How can a binder cover greasy side chains while also satisfying the acids and bases scattered among them? That is the problem posed by this site on the gntR-type helix-turn-helix domain of YcbG, an uncharacterized transcriptional regulator from Bacillus subtilis.

Target sequence: KTLAKQVIERIVHLLSSGQLRAGDKLPTEMELMDILHVSRPVLREALSSLETLGVITRKTRGGTYFNDK

Starting nanobody: EVQLVESGGGVVQPGGSLRLSCAASGFTGYTLRSYWYRQAAGIERELIASIGRDGNTDYADSVKGRFTISRDNSENTMYLQMNSLRAEDTGLYYCVKKHISRDSSGYPYTVTHWGQGTLVTVSS

A model of the two together, with the target as the first chain:
């Protein structure tokens, strides 16, 4: 299992256990690096995968948001 | 140790105002959403207001237009401004935070923490 896959799983678990609402703003990249103890490249790979799957949306000026899908 | 401490409760006449405060301490994780709940005697707890990381707010119909949830820039203190109070608003008011924590292995997870409550009495 790759490090990025492990990070994806941890993010999914974190989001699922939180019972977030669609449109909720997630911790920033820097905060997520701290939460997950991962480097920025690894985190960005994981977030990119989650965005492709429709789990999150990243906004140009406003951070990362939960999609309830 | 994680603590949420409410303050500002008391006795007030109908039509009056109170401002509740919730001080958070011992939080090492990140807050996802914060809430005010209330509980009248013999009734289930009622979610009355919440505020998200982006500042978005949500209110129960019973308090819309009368109550305002807010927080300071640090996210360590949350407030509930209660105006035009009614006898029906009497109850124990809880500060609640949904936040990210870690287990003993360092694994992050989401947890909901509740304060002890502050009593609001609106005398008729």
């Amino acid at each position: 299992k790759t490090l990025a896959k492990q990070v994806i799983e941890r993010i999914v678990h974190l989001l699922s256990s939180g019972q977030l609402r669609a449109g909720d703003k997630l911790p920033t990249e820097m905060e997520l690096m701290d939460i997950l103890h991962v480097s920025r490249p690894v985190l960005r790979e994981a977030l990119s995968s989650l965005e492709t799957l429709g789990v999150i949306t990243r906004k140009t000026r406003g951070g990362t948001y939960f999609n309830d899908k | 140790e994680v603590q949420l401490v409410e303050s500002g409760g008391g006795v007030v006449q109908p039509g009056g105002s109170l401002r509740l405060s919730c001080a958070a301490s011992g939080f090492t994780g990140y807050t996802l959403r914060s809430y005010w709940y209330r509980q009248a005697a013999g009734i289930e707890r009622e979610l009355i207001a919440s505020i998200g990381r982006d500042g978005n707010t949500d209110y129960a119909d019973s308090v819309k237009g009368r109550f305002t949830i807010s927080r300071d820039n640090s996210e360590n203190t949350m407030y509930l401004q209660m105006n035009s109070l009614r006898a029906e608003d009497t109850g124990l008011y809880y500060c609640v935070k949904k936040h990210i924590s870690r287990d003993s292995s360092g694994y992050p997870y989401t947890v909901t923490h509740w304060g002890q409550g502050t009593l609001v009495t609106v005398s008729s």

Every structure and binding effect here is a computer prediction rather than a measurement. Numbering runs sequentially along each chain, not by an antibody scheme, and residues are the binder's unless assigned to the target. Each mutant is compared with the baseline, the best design so far.

## Mutant 1

Q: What happens when D58N + Y107D removes an acid from CDR2 and adds one to CDR3?

A: Predicted binding is reduced. Neither this mutant nor the starting design docks convincingly, so contacts cannot explain the difference. The start remains the baseline.

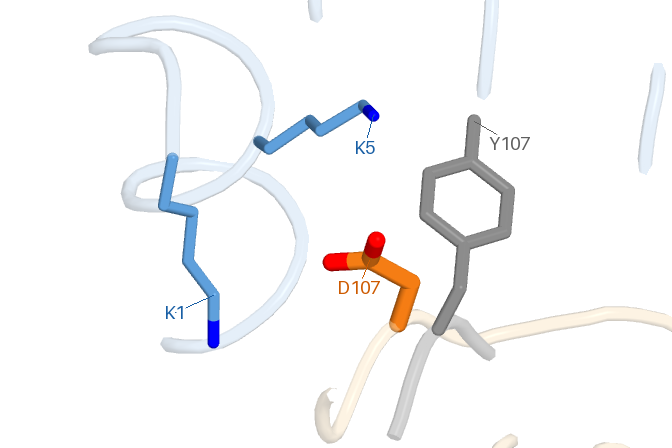
Y107D near target K1 and K5, with the earlier binder superimposed on the new pose (old side chain gray, new orange, target residues blue). The close-ups each come from a single predicted structure, whose polar contacts are dashed; the description keeps to bonds found in a majority of the models.

## Mutant 2

Q: How does K98A + Y107R, which relocates a positive charge within CDR3, fare?

A: The pair is predicted to be advantageous and enters the baseline. A credible binding mode appears, although neither A98 nor R107 consistently contacts the target. Removing the long lysine may let the surfaces approach, but either replacement could be responsible.

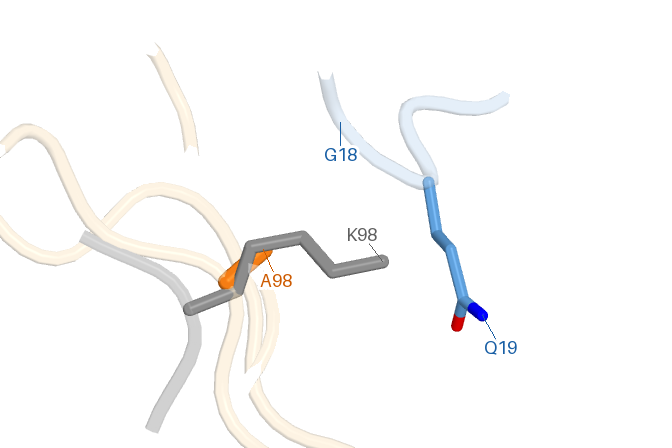
K98A with target G18 and Q19.

## Mutant 3

Q: What follows from D54G + R102Y, in CDR2 and CDR3 respectively?

A: Predicted binding is improved, and both replacements are kept. D54 rested against target K25, which glycine only grazes. R102 hydrogen-bonded to the backbone of target I35, a residue that tyrosine just brushes.

Elsewhere, T110 leaves target G18, but Y35 gains a hydrogen bond to target Q19, A98 settles against that glutamine, and P108 meets target L14. The benefit may therefore come from better seating of the whole interface.

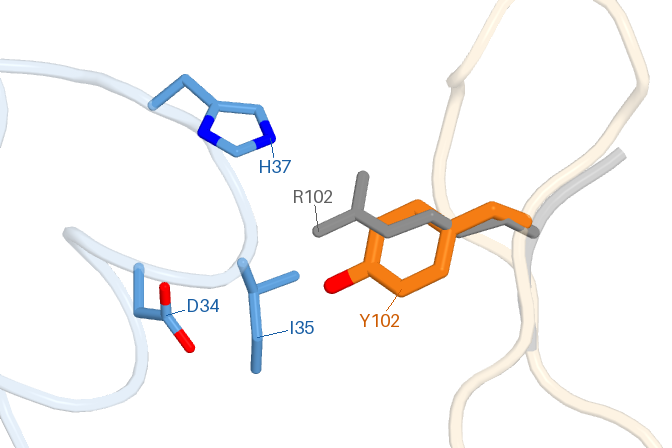
R102Y with target D34, I35 and H37.

## Mutant 4

Q: What does Y35V, trading a CDR1 tyrosine for a small branched side chain, do?

A: It is predicted to be tolerated, with no real gain, so the baseline keeps Y35. Valine gives up the hydrogen bonds to target Q19, including its backbone. Some packing is lost elsewhere, while Y102 meets target I35 and R107 meets target H13. These contacts may compensate, or the hydrogen bonds may offer little advantage over bonds to water.

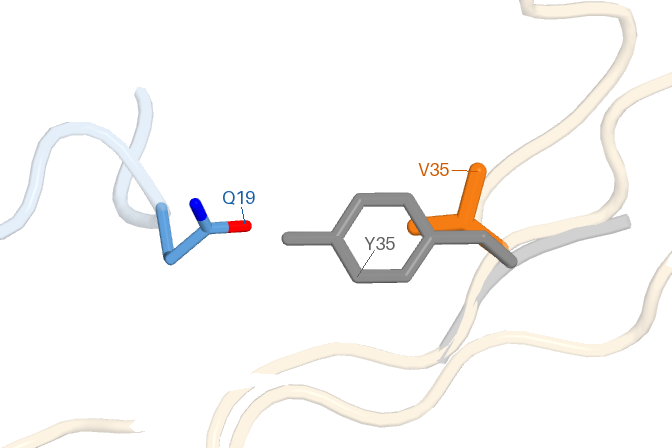
Y35V with target Q19.

## Mutant 5

Q: What if Y30N + D58T puts small, neutral polar residues into CDR1 and CDR2?

A: This is predicted to be severely damaging, and the baseline stands. Y30 lay against target E31 and I35 and hydrogen-bonded to target D34, while D58 formed a salt bridge with target R21. The mutant cannot be placed reliably. Losing the ring, the charge or both could account for that.

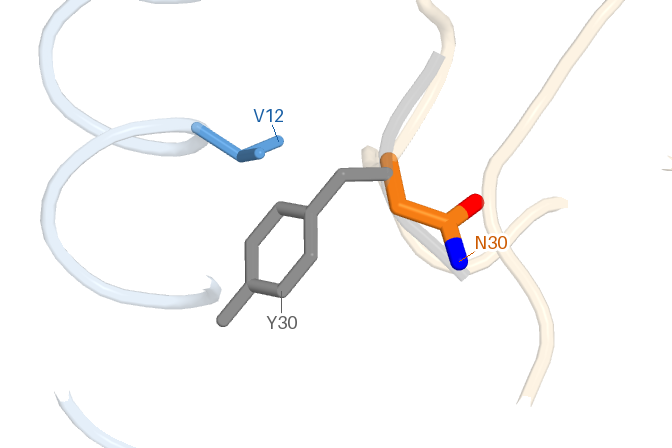
Y30N near target V12, with the earlier binder overlaid on the new pose.

## Mutant 6

Q: How does N56K + I100S, adding charge to CDR2 and polarity to CDR3, compare?

A: Predicted binding is essentially unchanged, and neither replacement is adopted. The N56 hydrogen bond to target D24 gives way to a lysine skimming target residues R21 to D24. I100 leaned on target I35, whereas serine scarcely reaches target L14 and I35. Other contacts shift, and new ones, including R53 against target L26, may offset the losses.

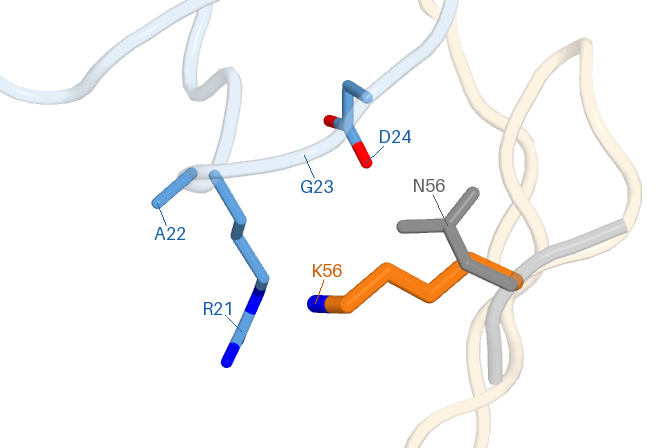
N56K with target R21, A22, G23 and D24.

## Mutant 7

Q: What comes of S50Y + P108Q, enlarging a CDR2 serine and replacing a CDR3 proline?

A: The pair is predicted to diminish binding sharply and is dropped. S50 lightly touched target R21, and P108 covered the nonpolar target residues L14 and I35. No dependable binding mode remains. Tyrosine may crowd the interface, or glutamine may suit the greasy patch poorly and loosen the loop.

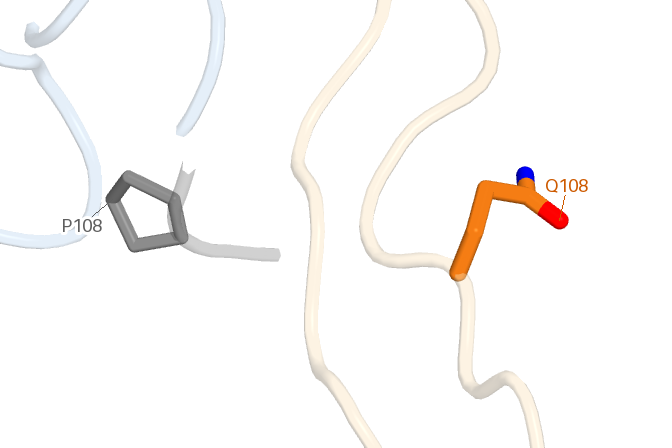
P108Q, with the earlier binder overlaid on the new pose and no target residue near enough to draw.

## Mutant 8

Q: What is the effect of shrinking side chains in CDR1 and CDR3 with Y30N + I100A?

A: Predicted binding is greatly reduced, so the baseline holds. Y30 and I100 both pressed against target I35, and without them the docking becomes uncertain. The smaller residues plausibly leave that hydrophobic side chain uncovered, and asparagine may fall short of target D34.

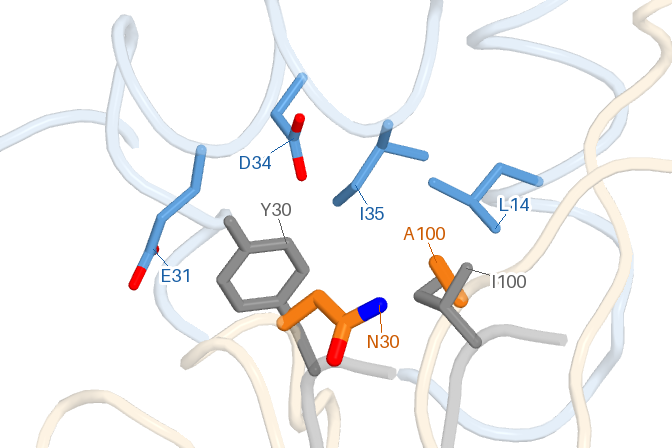
Y30N + I100A with target L14, E31, D34 and I35.

## Mutant 9

Q: What happens when G54T alone gives this CDR2 position a side chain again?

A: The replacement is predicted to be damaging, and glycine stays. Threonine makes fuller contact with target K25, but L32 parts from target L20 and R107 comes near the like-charged target R10. A side chain here may nudge the binder into a poorer fit, despite the added local contact.

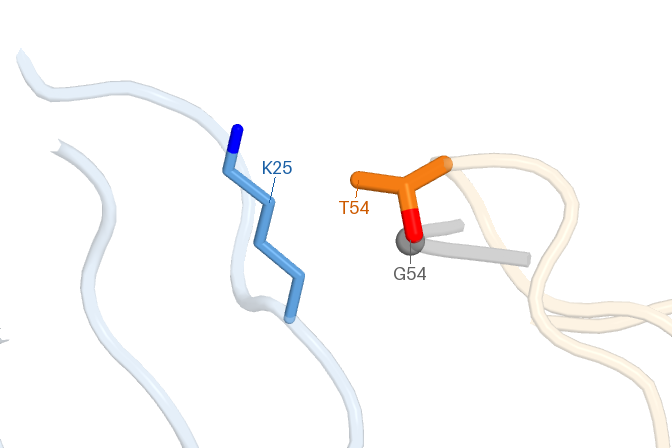
G54T with target K25.

## Mutant 10

Q: How does N56Y + Y102L, adding a ring to CDR2 and removing one from CDR3, turn out?

A: Predicted binding is reduced, and the pair is set aside. Y56 lies against target R21 in place of asparagine's hydrogen bond to target D24. L102 stays peripheral, grazing target I35 and H37. R33 also loses its packing with target R21 and D24, suggesting that the new ring disturbs this polar cluster, though the leucine may contribute.

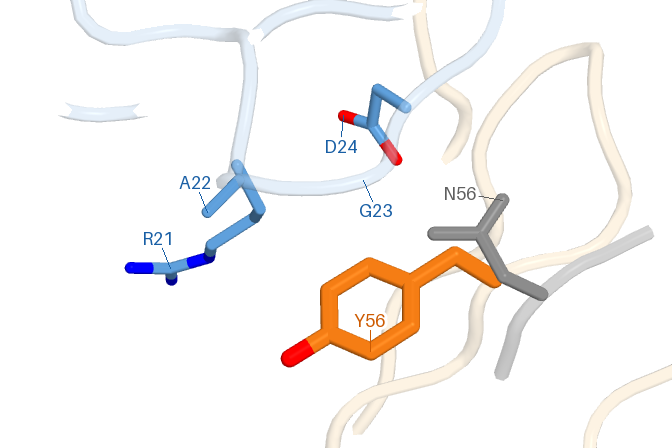
N56Y with target R21, A22, G23 and D24.

## Mutant 11

Q: What about L32Q + D58Y, with an amide in CDR1 and an aromatic residue in CDR2?

A: A large loss of binding is predicted, leaving the baseline in place. L32 nestled against target L20 and P27, and D58 paired with target R21. The mutant's position is unresolved, but glutamine is probably a poor match for those nonpolar residues, and tyrosine cannot supply the salt bridge.

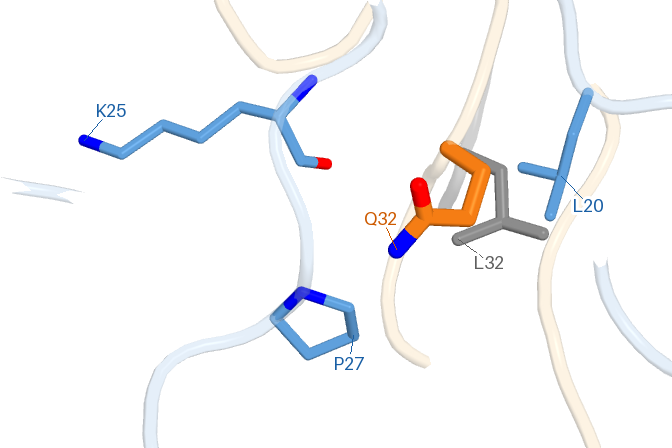
L32Q with target L20, K25 and P27.

## Mutant 12

Q: What do methionines in CDR1 and CDR3, Y30M + A98M, bring?

A: They are predicted to be highly damaging and are not retained. No trustworthy arrangement with the target emerges. Methionine is hydrophobic but lacks the ring and hydroxyl that Y30 offered to target E31, D34 and I35. It may also be too long where A98 fitted against target Q19.

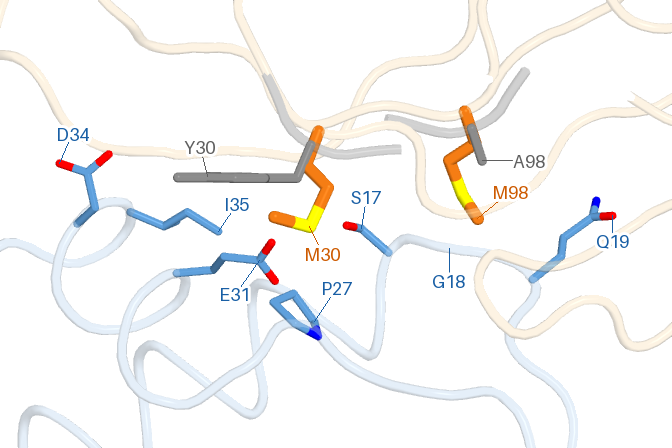
Y30M + A98M with target residues including Q19, E31, D34 and I35.

## Mutant 13

Q: What if Y30N + R33Y moves a tyrosine along CDR1?

A: Predicted binding falls steeply, and the baseline is kept. Besides removing the Y30 ring, the pair takes away an arginine that lay alongside target R21 and salt-bridged target D24. Any relief of repulsion between the arginines seems insufficient, as the mutant has no well-defined docking.

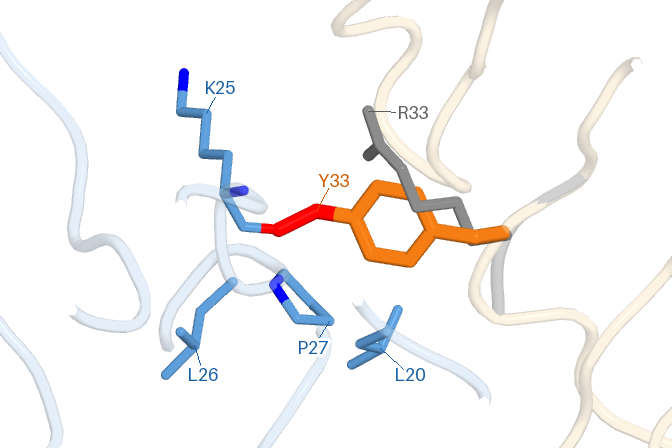
R33Y near target L20, K25, L26 and P27, with the earlier binder overlaid on the new pose.

## Mutant 14

Q: What does trimming a CDR3 valine with V111A do?

A: It is predicted to boost binding and joins the baseline. Neither valine nor alanine makes lasting contact with the target, so contacts do not explain the gain. An effect on loop shape is one possibility.

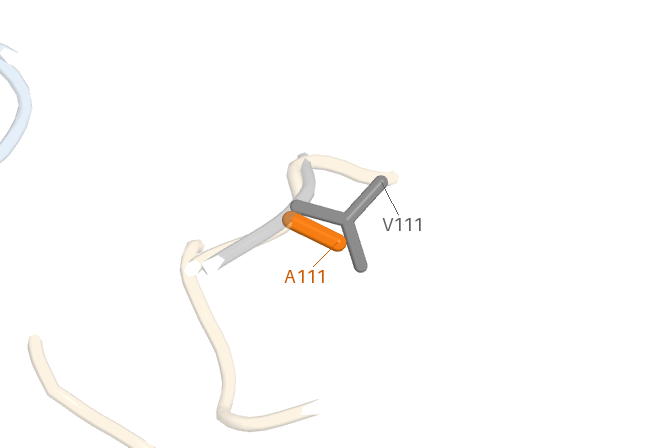
V111A, with no target residue near enough to draw.

## Mutant 15

Q: How does the CDR2 replacement N56K behave on its own?

A: It is predicted to diminish binding, so N56 stays. Lysine rests on target G23 instead of hydrogen-bonding to target D24, and P108 loses contact with target L14. A short, well-placed amide seems to serve better than a nearby opposite charge. The same lysine was tolerated with I100S on the earlier baseline, so its cost appears to depend on context.

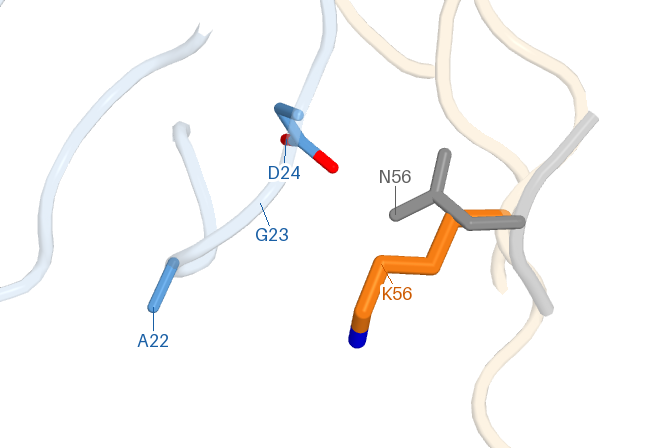
N56K with target A22, G23 and D24.

## Mutant 16

Q: What results from Y35S + I100M, shortening a CDR1 side chain and lengthening one in CDR3?

A: Predicted binding is reduced, and neither is carried forward. Serine loses the hydrogen bonds to target Q19. Methionine keeps isoleucine's contacts with target L14 and I35 and adds target P27, but P108 leaves target I35 and T112 leaves target Q19. Since Y35V was tolerated, the lost hydrogen bonds alone are an unlikely explanation, and displaced CDR3 packing may contribute.

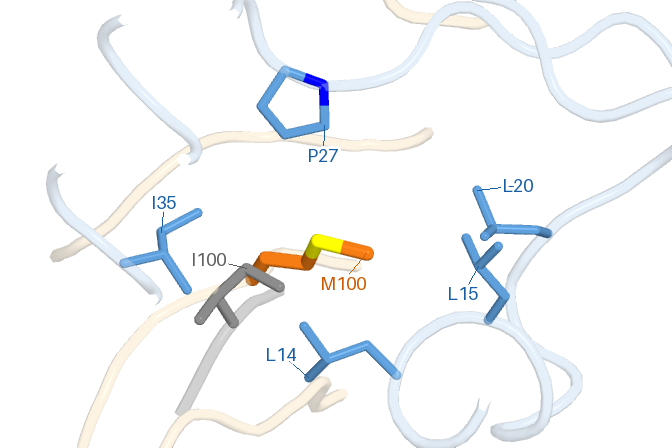
I100M with target L14, L15, L20, P27 and I35.

## What this target favors

The best design is mutant 14, carrying D54G + K98A + R102Y + Y107R + V111A. Its predicted binding is far better than that of the start, and its modelled interface is moderately confident.

Final sequence: EVQLVESGGGVVQPGGSLRLSCAASGFTGYTLRSYWYRQAAGIERELIASIGRGGNTDYADSVKGRFTISRDNSENTMYLQMNSLRAEDTGLYYCVKAHISYDSSGRPYTATHWGQGTLVTVSS

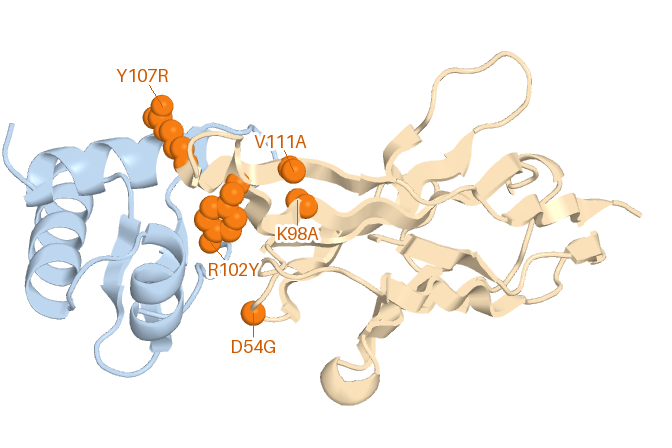
The final complex, with the target pale blue, the binder pale orange and side chains that differ from the start as orange spheres.

The predictions favor nonpolar cover for the greasy residues: L32 on target L20 and P27, I100 and P108 on target L14 and I35, and the Y30 ring on target I35 with a hydrogen bond to target D34. Around these, they favor matched polar partners: D58 for target R21, R33 and N56 for target D24, and R53 for target E31. Support for most of these comes from paired replacements, and for R53 from the modelled structure alone.

Small residues are favored at 54 and 111, and probably at 98, while position 35 accepts tyrosine or valine. The predictions argue against combinations that remove Y30, put polar residues at 32 or 108, break the salt bridges, or add bulk at 50 or 98.